# Mutating a minibinder against a bacterial acylphosphatase

The target is a bacterial acylphosphatase, a small enzyme that hydrolyzes acyl phosphates. Its binding site combines a helical surface, largely charged at K34, R37, R65 and E68, with a stretch that runs from A71 and V72 through a proline-rich loop into the strand at E78 to V82.

Target sequence: MENERSGDGSKAGRGWRVEGRVQGVGFRWFVQEKATRLGLAGWVRNEADGSVRVEARGSPEAMARLEEALAVGPPSAEVRGVKEVPSRPVEEGEGFEIRHQGASR

Starting binder: SEEYYRKVNTLVKEIAVLMENKLLDDAMELLTSFLEAFKKEYANDPELIKRAEIVVALLEEDVEEAMAKAAAQ

Predicted starting complex, target first:
Amino acid sequence: MENERSGDGSKAGRGWRVEGRVQGVGFRWFVQEKATRLGLAGWVRNEADGSVRVEARGSPEAMARLEEALAVGPPSAEVRGVKEVPSRPVEEGEGFEIRHQGASR
Amino acid sequence: SEEYYRKVNTLVKEIAVLMENKLLDDAMELLTSFLEAFKKEYANDPELIKRAEIVVALLEEDVEEAMAKAAAQ
Repeated sequence: MENERSGDGSKAGRGWRVEGRVQGVGFRWFVQEKATRLGLAGWVRNEADGSVRVEARGSPEAMARLEEALAVGPPSAEVRGVKEVPSRPVEEGEGFEIRHQGASR
Repeated sequence: SEEYYRKVNTLVKEIAVLMENKLLDDAMELLTSFLEAFKKEYANDPELIKRAEIVVALLEEDVEEAMAKAAAQ
């Protein structure tokens, strides 16, 4: 009987970094809206390098749909890439939140 | 790839213009023709085609919501 690391990914989430003209264009609200409609928990935040970081946890189908929603973005954005990155588990929570960048970095 | 994101960005902008001008049937036709052309161009990449299918489905939802709002007015 296997293997819990890969076979039991129900608690694992997925993470992404969105590159492009994606800050100051309503991107975090767009992501929150789409993720909430999909029933995903997690968060989105702006990064100091101009990218947007997204973490989501939920069904594989909802996460795949969110990934492509990141490629779409709101009309004022210009997404140049969506890269999957190592996920960090969200401690606990049921909703999808907008996080603000901490101290300026 | 960058080419994929460029095609998606162009589609999003064209759909937004059509929706702003209330040309909702034209927006649906554009989404259909985009996907048909995309499947031809990337016939050797079924995974990329599946990604494009999701993009088109997301935009179809937006257009359908706009159609519903227009019908309620």

This 73-residue minibinder began with helix 1 lying along the target's loop and strand, and helix 3 against the target's helices. Each step made one mutation in the baseline, the best design so far. All structures and binding outcomes here came from computer prediction, not from measurement.

## Step 1: A57S

A57S, in binder helix 3, was predicted to be helpful. Alanine had only grazed the target's R65, whereas serine formed a hydrogen bond with it. The small hydroxyl probably gave the arginine an extra partner without crowding it. S57 joined the baseline.

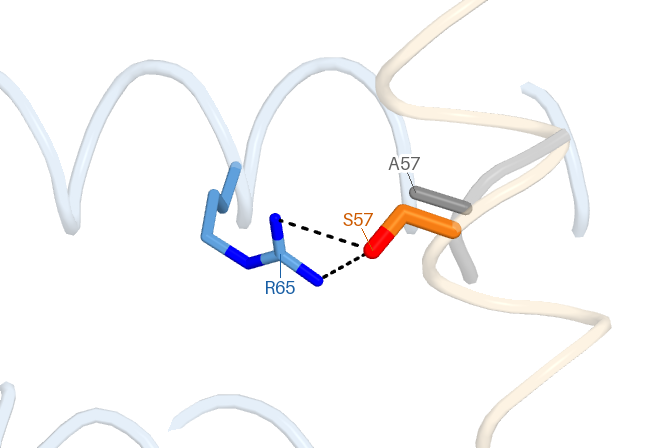
A57S beside target R65, with the old side chain in gray, the new one in orange and target residues in blue. In every panel, a dashed line is a polar contact in that particular model; the text goes by what most predictions agree on, which may be fewer bonds.

## Step 2: N9Y

In helix 1, N9Y was predicted to be very harmful. Asparagine had rested against the target's E78 and hydrogen-bonded to the backbone of V79. The tyrosine variant could not be placed reliably on the target, so any explanation, such as added bulk or a lost bond, is a guess. The baseline kept N9.

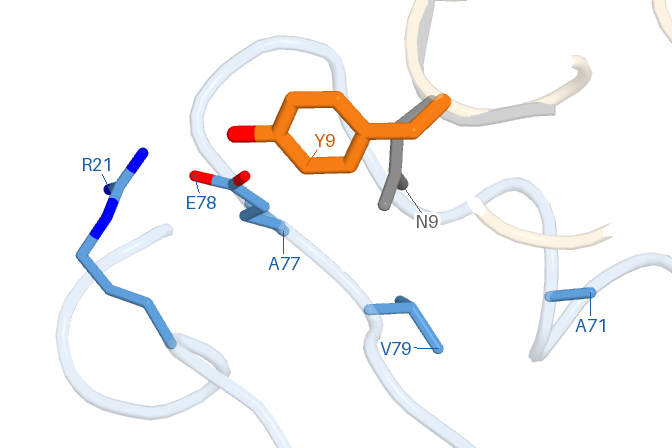
N9Y laid onto the earlier design's pose, near target R21, A71, A77, E78 and V79.

## Step 3: R51E

The charge reversal R51E, in helix 3, was also predicted to do severe harm. Arginine had lain against the target's E68 and formed a salt bridge with it. No dependable binding arrangement emerged for the variant, plausibly because glutamate turned that attraction into repulsion. R51 stayed.

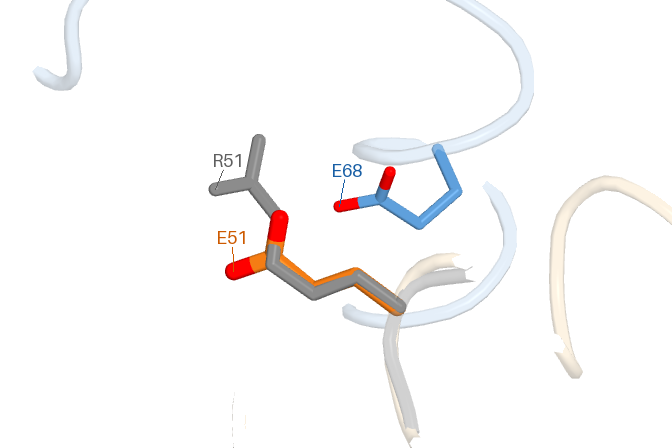
R51E superimposed on the earlier design's pose, with target E68.

## Step 4: N9R

N9R was predicted to be harmless, though no improvement. Arginine preserved asparagine's contact with the target's E78 and its hydrogen bond to the V79 backbone. It also leaned on V79, while the binder's K13 came against E78. A long polar side chain apparently fitted here, but the baseline did not change.

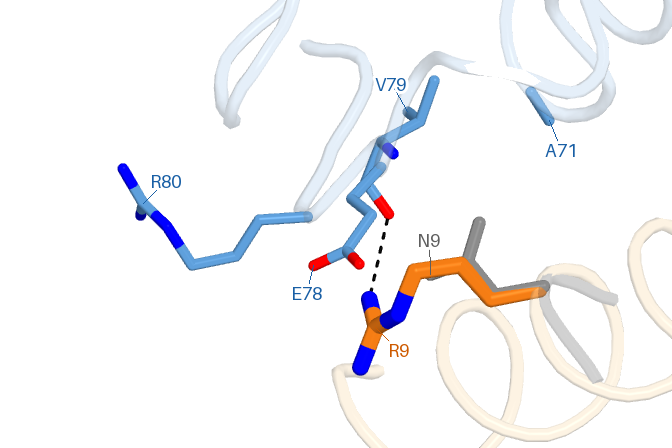
N9R among target A71, E78, V79 and R80.

## Step 5: E65I

Changing the binder's helix 3 glutamate through E65I came out as harmless in the prediction. E65 had formed a salt bridge with the target's R37, which isoleucine scarcely reached. That ion pair seemed to contribute little, as is common where water competes for charged groups. With nothing gained, E65 remained.

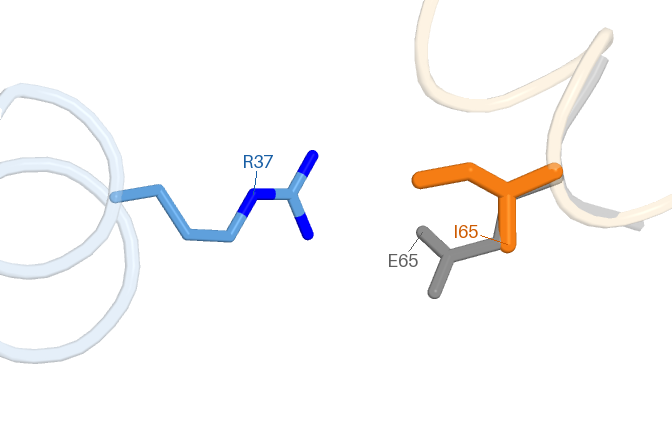
E65I next to target R37.

## Step 6: Y5F

Y5F, in helix 1, was predicted to be highly harmful. Tyrosine had covered the target's A71 and V79 through V82, hydrogen-bonding to the V82 backbone. Phenylalanine retained most of that packing but lost the bond and the V79 contact. Since the two side chains differ only by a hydroxyl, that group probably anchored the ring to the strand. Y5 was kept.

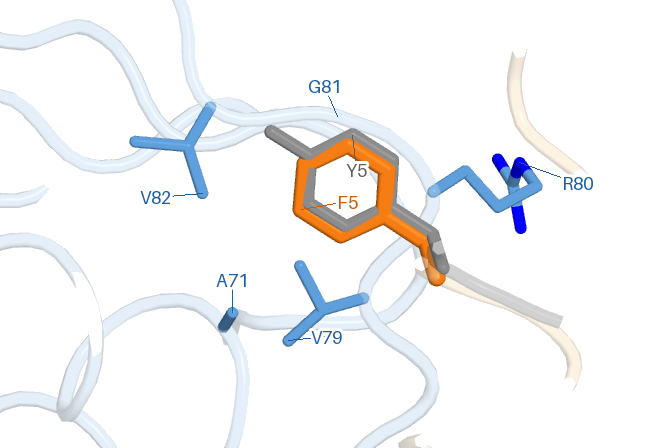
Y5F against target A71, V79, R80, G81 and V82.

## Step 7: E61I

The prediction for E61I, in helix 3, was strongly harmful. Glutamate had made a salt bridge with the target's R65, while isoleucine merely brushed R37. A hydrocarbon side chain cannot balance arginine's charge, and this ion pair appeared to matter far more than the one with R37. The mutation was dropped.

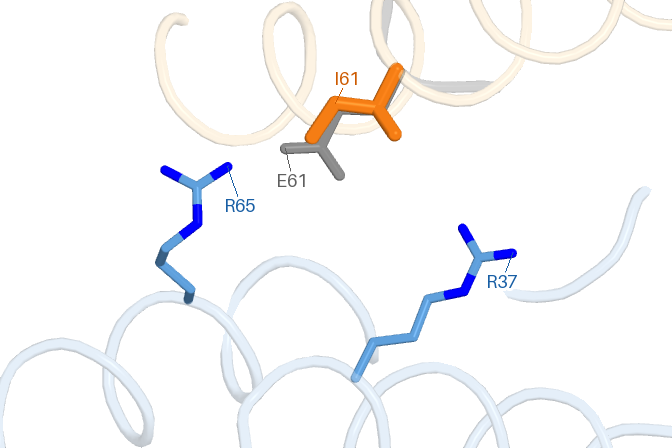
E61I with target R37 and R65.

## Step 8: L58N

L58N was predicted to be very harmful too. From helix 3, leucine had nestled against the target's R65, E68 and A69, and without it the complex had no trustworthy pose. Charged residues still have greasy stems, and a short, polar asparagine was probably a poor cover for those and the neighboring alanine. L58 stayed.

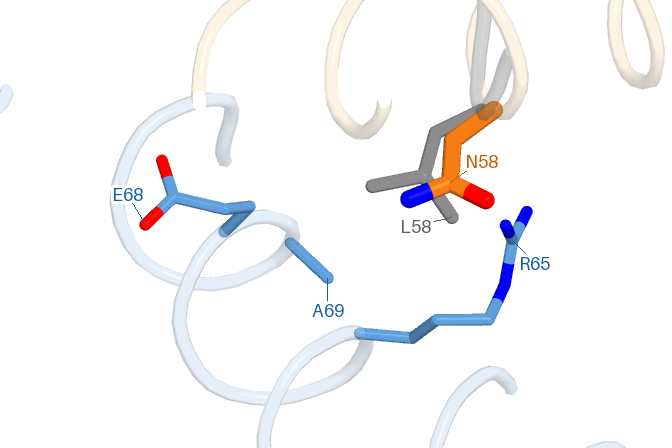
L58N overlaid on the earlier design's pose, beside target R65, E68 and A69.

## Step 9: V12K

V12K, in helix 1, was predicted to be helpful. Valine had touched only the target's V72. Lysine kept that contact, extended along P74 and P75, and hydrogen-bonded to the backbone of V72, P74 and A77.

Lysine's two parts probably both suited this loop: its hydrocarbon stem could lie against valine and proline, while its charged tip could donate hydrogen bonds to backbone carbonyls. The baseline now carried S57 and K12.

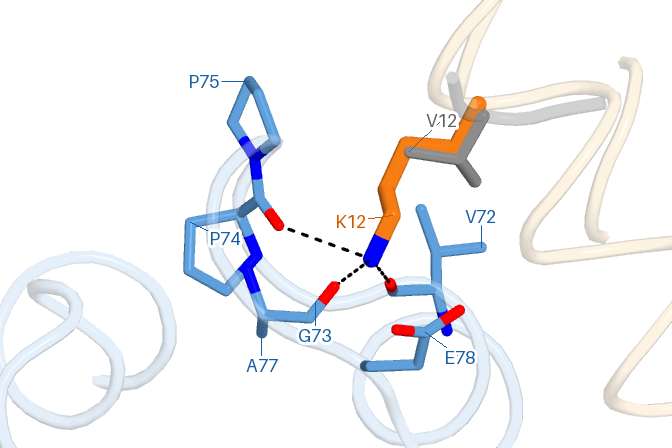
V12K beside target V72, G73, P74, P75, A77 and E78.

## Step 10: Y5L

With Y5L, the predicted effect was severely harmful. Leucine still met the target's A71, R80 and G81, but gave up tyrosine's contacts with V79 and V82, including the backbone hydrogen bond. As with phenylalanine, hydrophobic packing alone seemed insufficient on this strand. The baseline retained Y5.

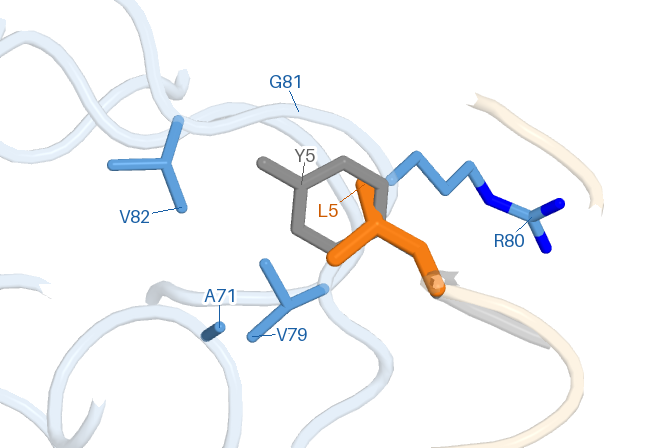
Y5L with target A71, V79, R80, G81 and V82.

## Step 11: T10S

T10S was predicted to be harmless and made no real difference. Neither threonine nor serine at this helix 1 position had lasting contact with the target, so removing a methyl group presumably left the interface undisturbed. It was not carried forward.

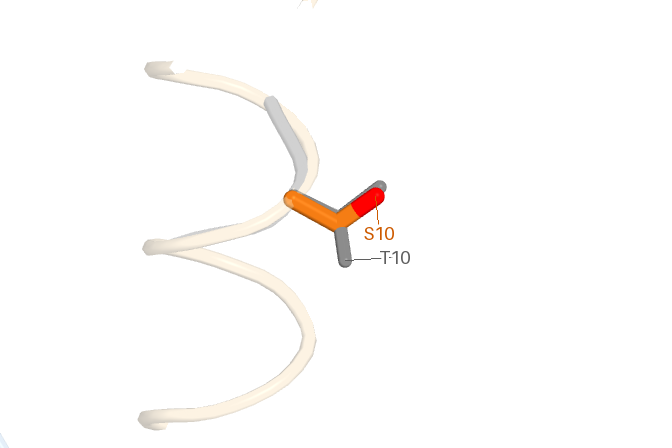
T10S, with no target residue close enough to draw.

## Step 12: L58Q

L58Q was predicted to cause major harm. Leucine's packing against the target's R65, E68 and A69 gave way to a complex with no reliable arrangement. Glutamine is longer than asparagine, yet the extra reach did not help, which suggested that a polar amide was unwelcome here. Leucine remained.

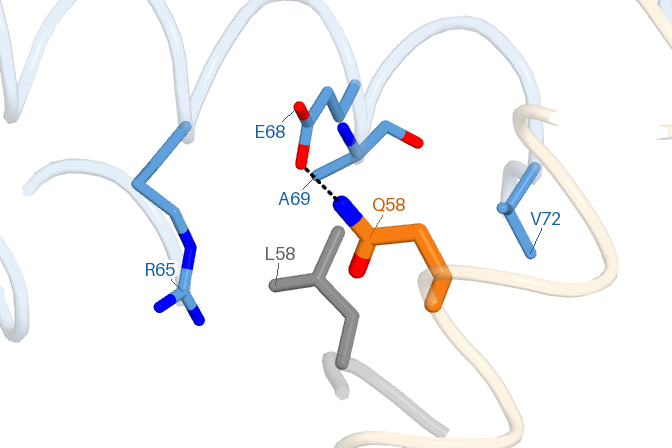
L58Q near target R65, E68, A69 and V72.

## Step 13: E61H

Histidine, introduced by E61H, was likewise predicted to be very harmful. The variant's position on the target was too uncertain to read contacts from. Histidine is polar but lacks glutamate's negative charge, so it probably could not replace the salt bridge to the target's R65. E61 stayed.

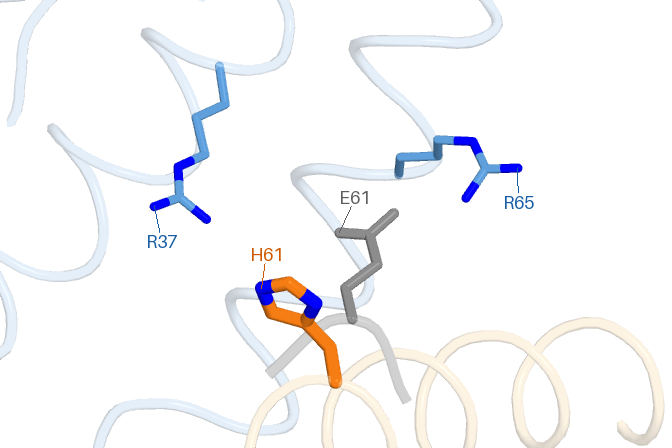
E61H alongside target R37 and R65.

## Step 14: N9Y

Tried again on the current baseline, N9Y was predicted to be helpful. Tyrosine lay against the target's E78, as asparagine had, but made no hydrogen bond to V79. The binder's K13 also lost the salt bridge it had by then formed with E78. These contacts do not explain the gain.

The only sequence difference from the step 2 variant was V12K, about one helical turn away. Perhaps lysine's hold on the loop steadied helix 1 enough to accommodate the ring. Y9 joined K12 and S57 in the baseline.

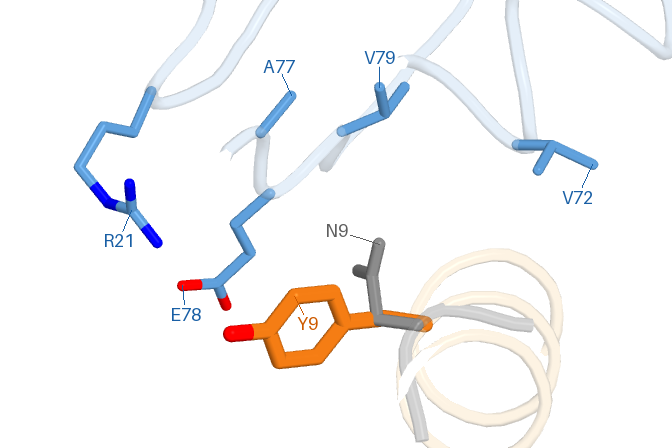
N9Y among target R21, V72, A77, E78 and V79.

## Step 15: L58V

L58V was predicted to be highly harmful. Valine touched the target's E68, A69 and V72 but let go of R65. Helix 1 contacts changed too: the binder's Y4 lost its hydrogen bond to E68, and Y5 left A71 and G81.

New contacts from binder E2, Y9 and K13 to target R80, S76 and P75, respectively, did not compensate. The shorter, branched side chain may have shifted how the whole binder sat. L58 was retained.

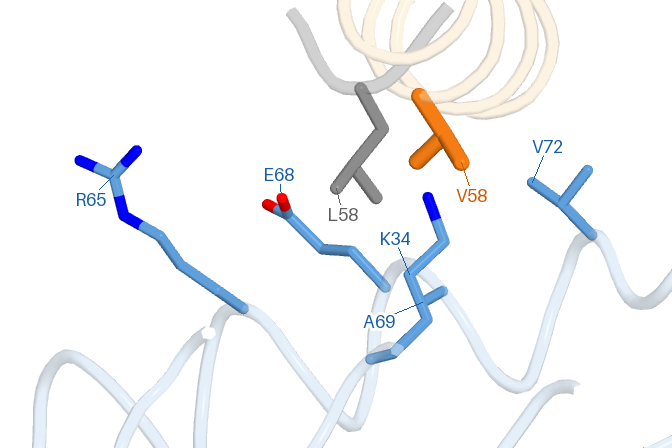
L58V with target K34, R65, E68, A69 and V72.

## Step 16: E61L

For E61L, the prediction was again severely harmful. Leucine made only glancing contact with the target's R65 in place of the salt bridge, and the binder's L58 also stopped packing against that arginine. Glutamate may therefore have held R65 where its neighbors could use it. The mutation was discarded.

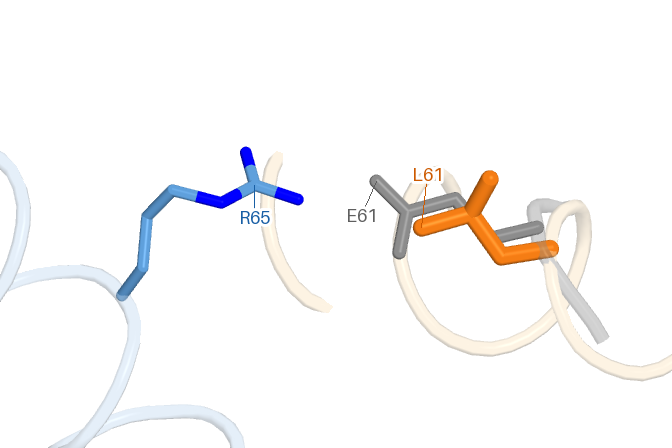
E61L beside target R65.

## Step 17: Y9H

Y9H was predicted to be harmful, though less so than the changes at positions 58 and 61. Histidine rested on the target's E78 just as tyrosine had, so the contacts leave the decline unexplained. Its smaller ring may have covered the surface less well. Y9 stayed.

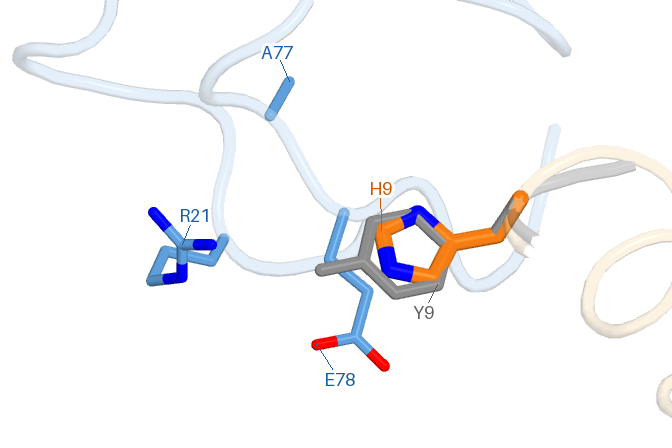
Y9H near target R21, A77 and E78.

## Step 18: Y9Q

Y9Q, by prediction, was harmless, finishing about level with the baseline. Glutamine kept the contact with the target's E78, added packing on V79, and hydrogen-bonded to the backbone of A71, V72 and V79. The binder's K13 regained its salt bridge with E78. This polar network seemed a fair substitute for the ring, but offered no advantage, so Y9 remained.

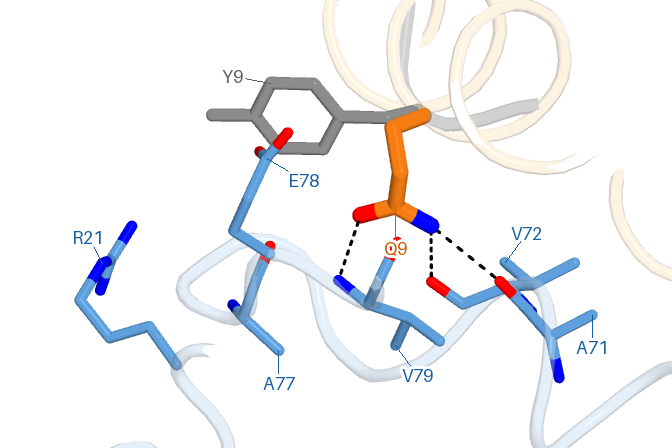
Y9Q among target R21, A71, V72, A77, E78 and V79.

## Step 19: L58M

L58M was predicted to be very harmful. Methionine maintained leucine's contacts with the target's E68 and A69, but not with R65. The binder also lost the S57 hydrogen bond to R65 and the E65 salt bridge to R37. With both valine and methionine faring poorly, leucine's shape appeared to matter as well as its hydrophobicity. L58 was kept.

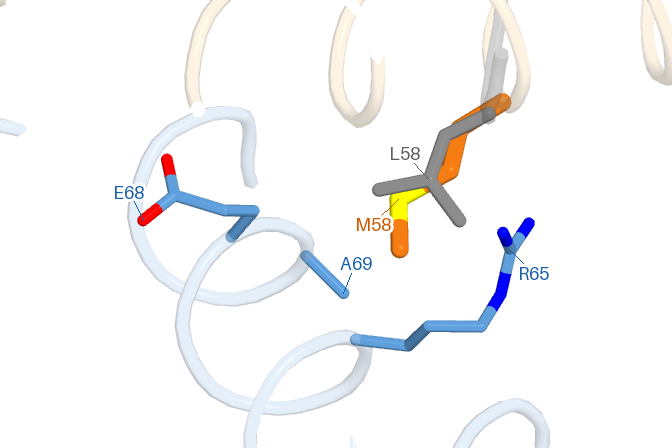
L58M against target R65, E68 and A69.

## The resulting design

The best design overall came from step 14 and combined A57S, V12K and N9Y. It was predicted to bind far better than the starting binder, with a confidently modelled interface.

Final binder: SEEYYRKVYTLKKEIAVLMENKLLDDAMELLTSFLEAFKKEYANDPELIKRAEIVVSLLEEDVEEAMAKAAAQ

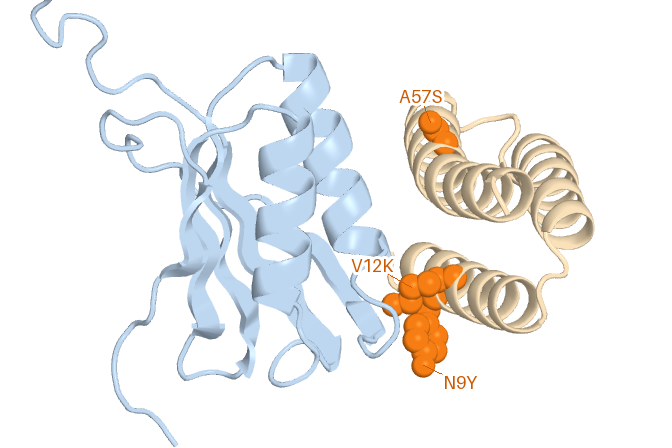
The whole final complex, with the target in pale blue, the binder in pale orange and side chains that differ from the start as orange spheres.

## What this target wants from a binder

On helix 1, the predictions favored tyrosine at position 5, packing along the target's strand and hydrogen-bonding to the V82 backbone, and lysine at 12, reaching the backbone of the loop. With K12 present, tyrosine or glutamine suited position 9 better than histidine. Without K12, tyrosine fared badly there.

On helix 3, they favored a cluster around the target's R65: serine at 57 for a hydrogen bond, leucine at 58 for a close fit, and glutamate at 61 for charge. Arginine at 51 supplied the positive partner for the target's E68. Binder positions 10 and 65 each tolerated the substitution tried. The contacts made by binder Y4, V8, I54, V55 and D62 persisted, but those residues were never mutated.

The predictions argued against removing the Y5 hydroxyl, placing an acid opposite the target's E68, neutralizing E61, or exchanging L58 for either an amide or a differently shaped hydrophobic side chain.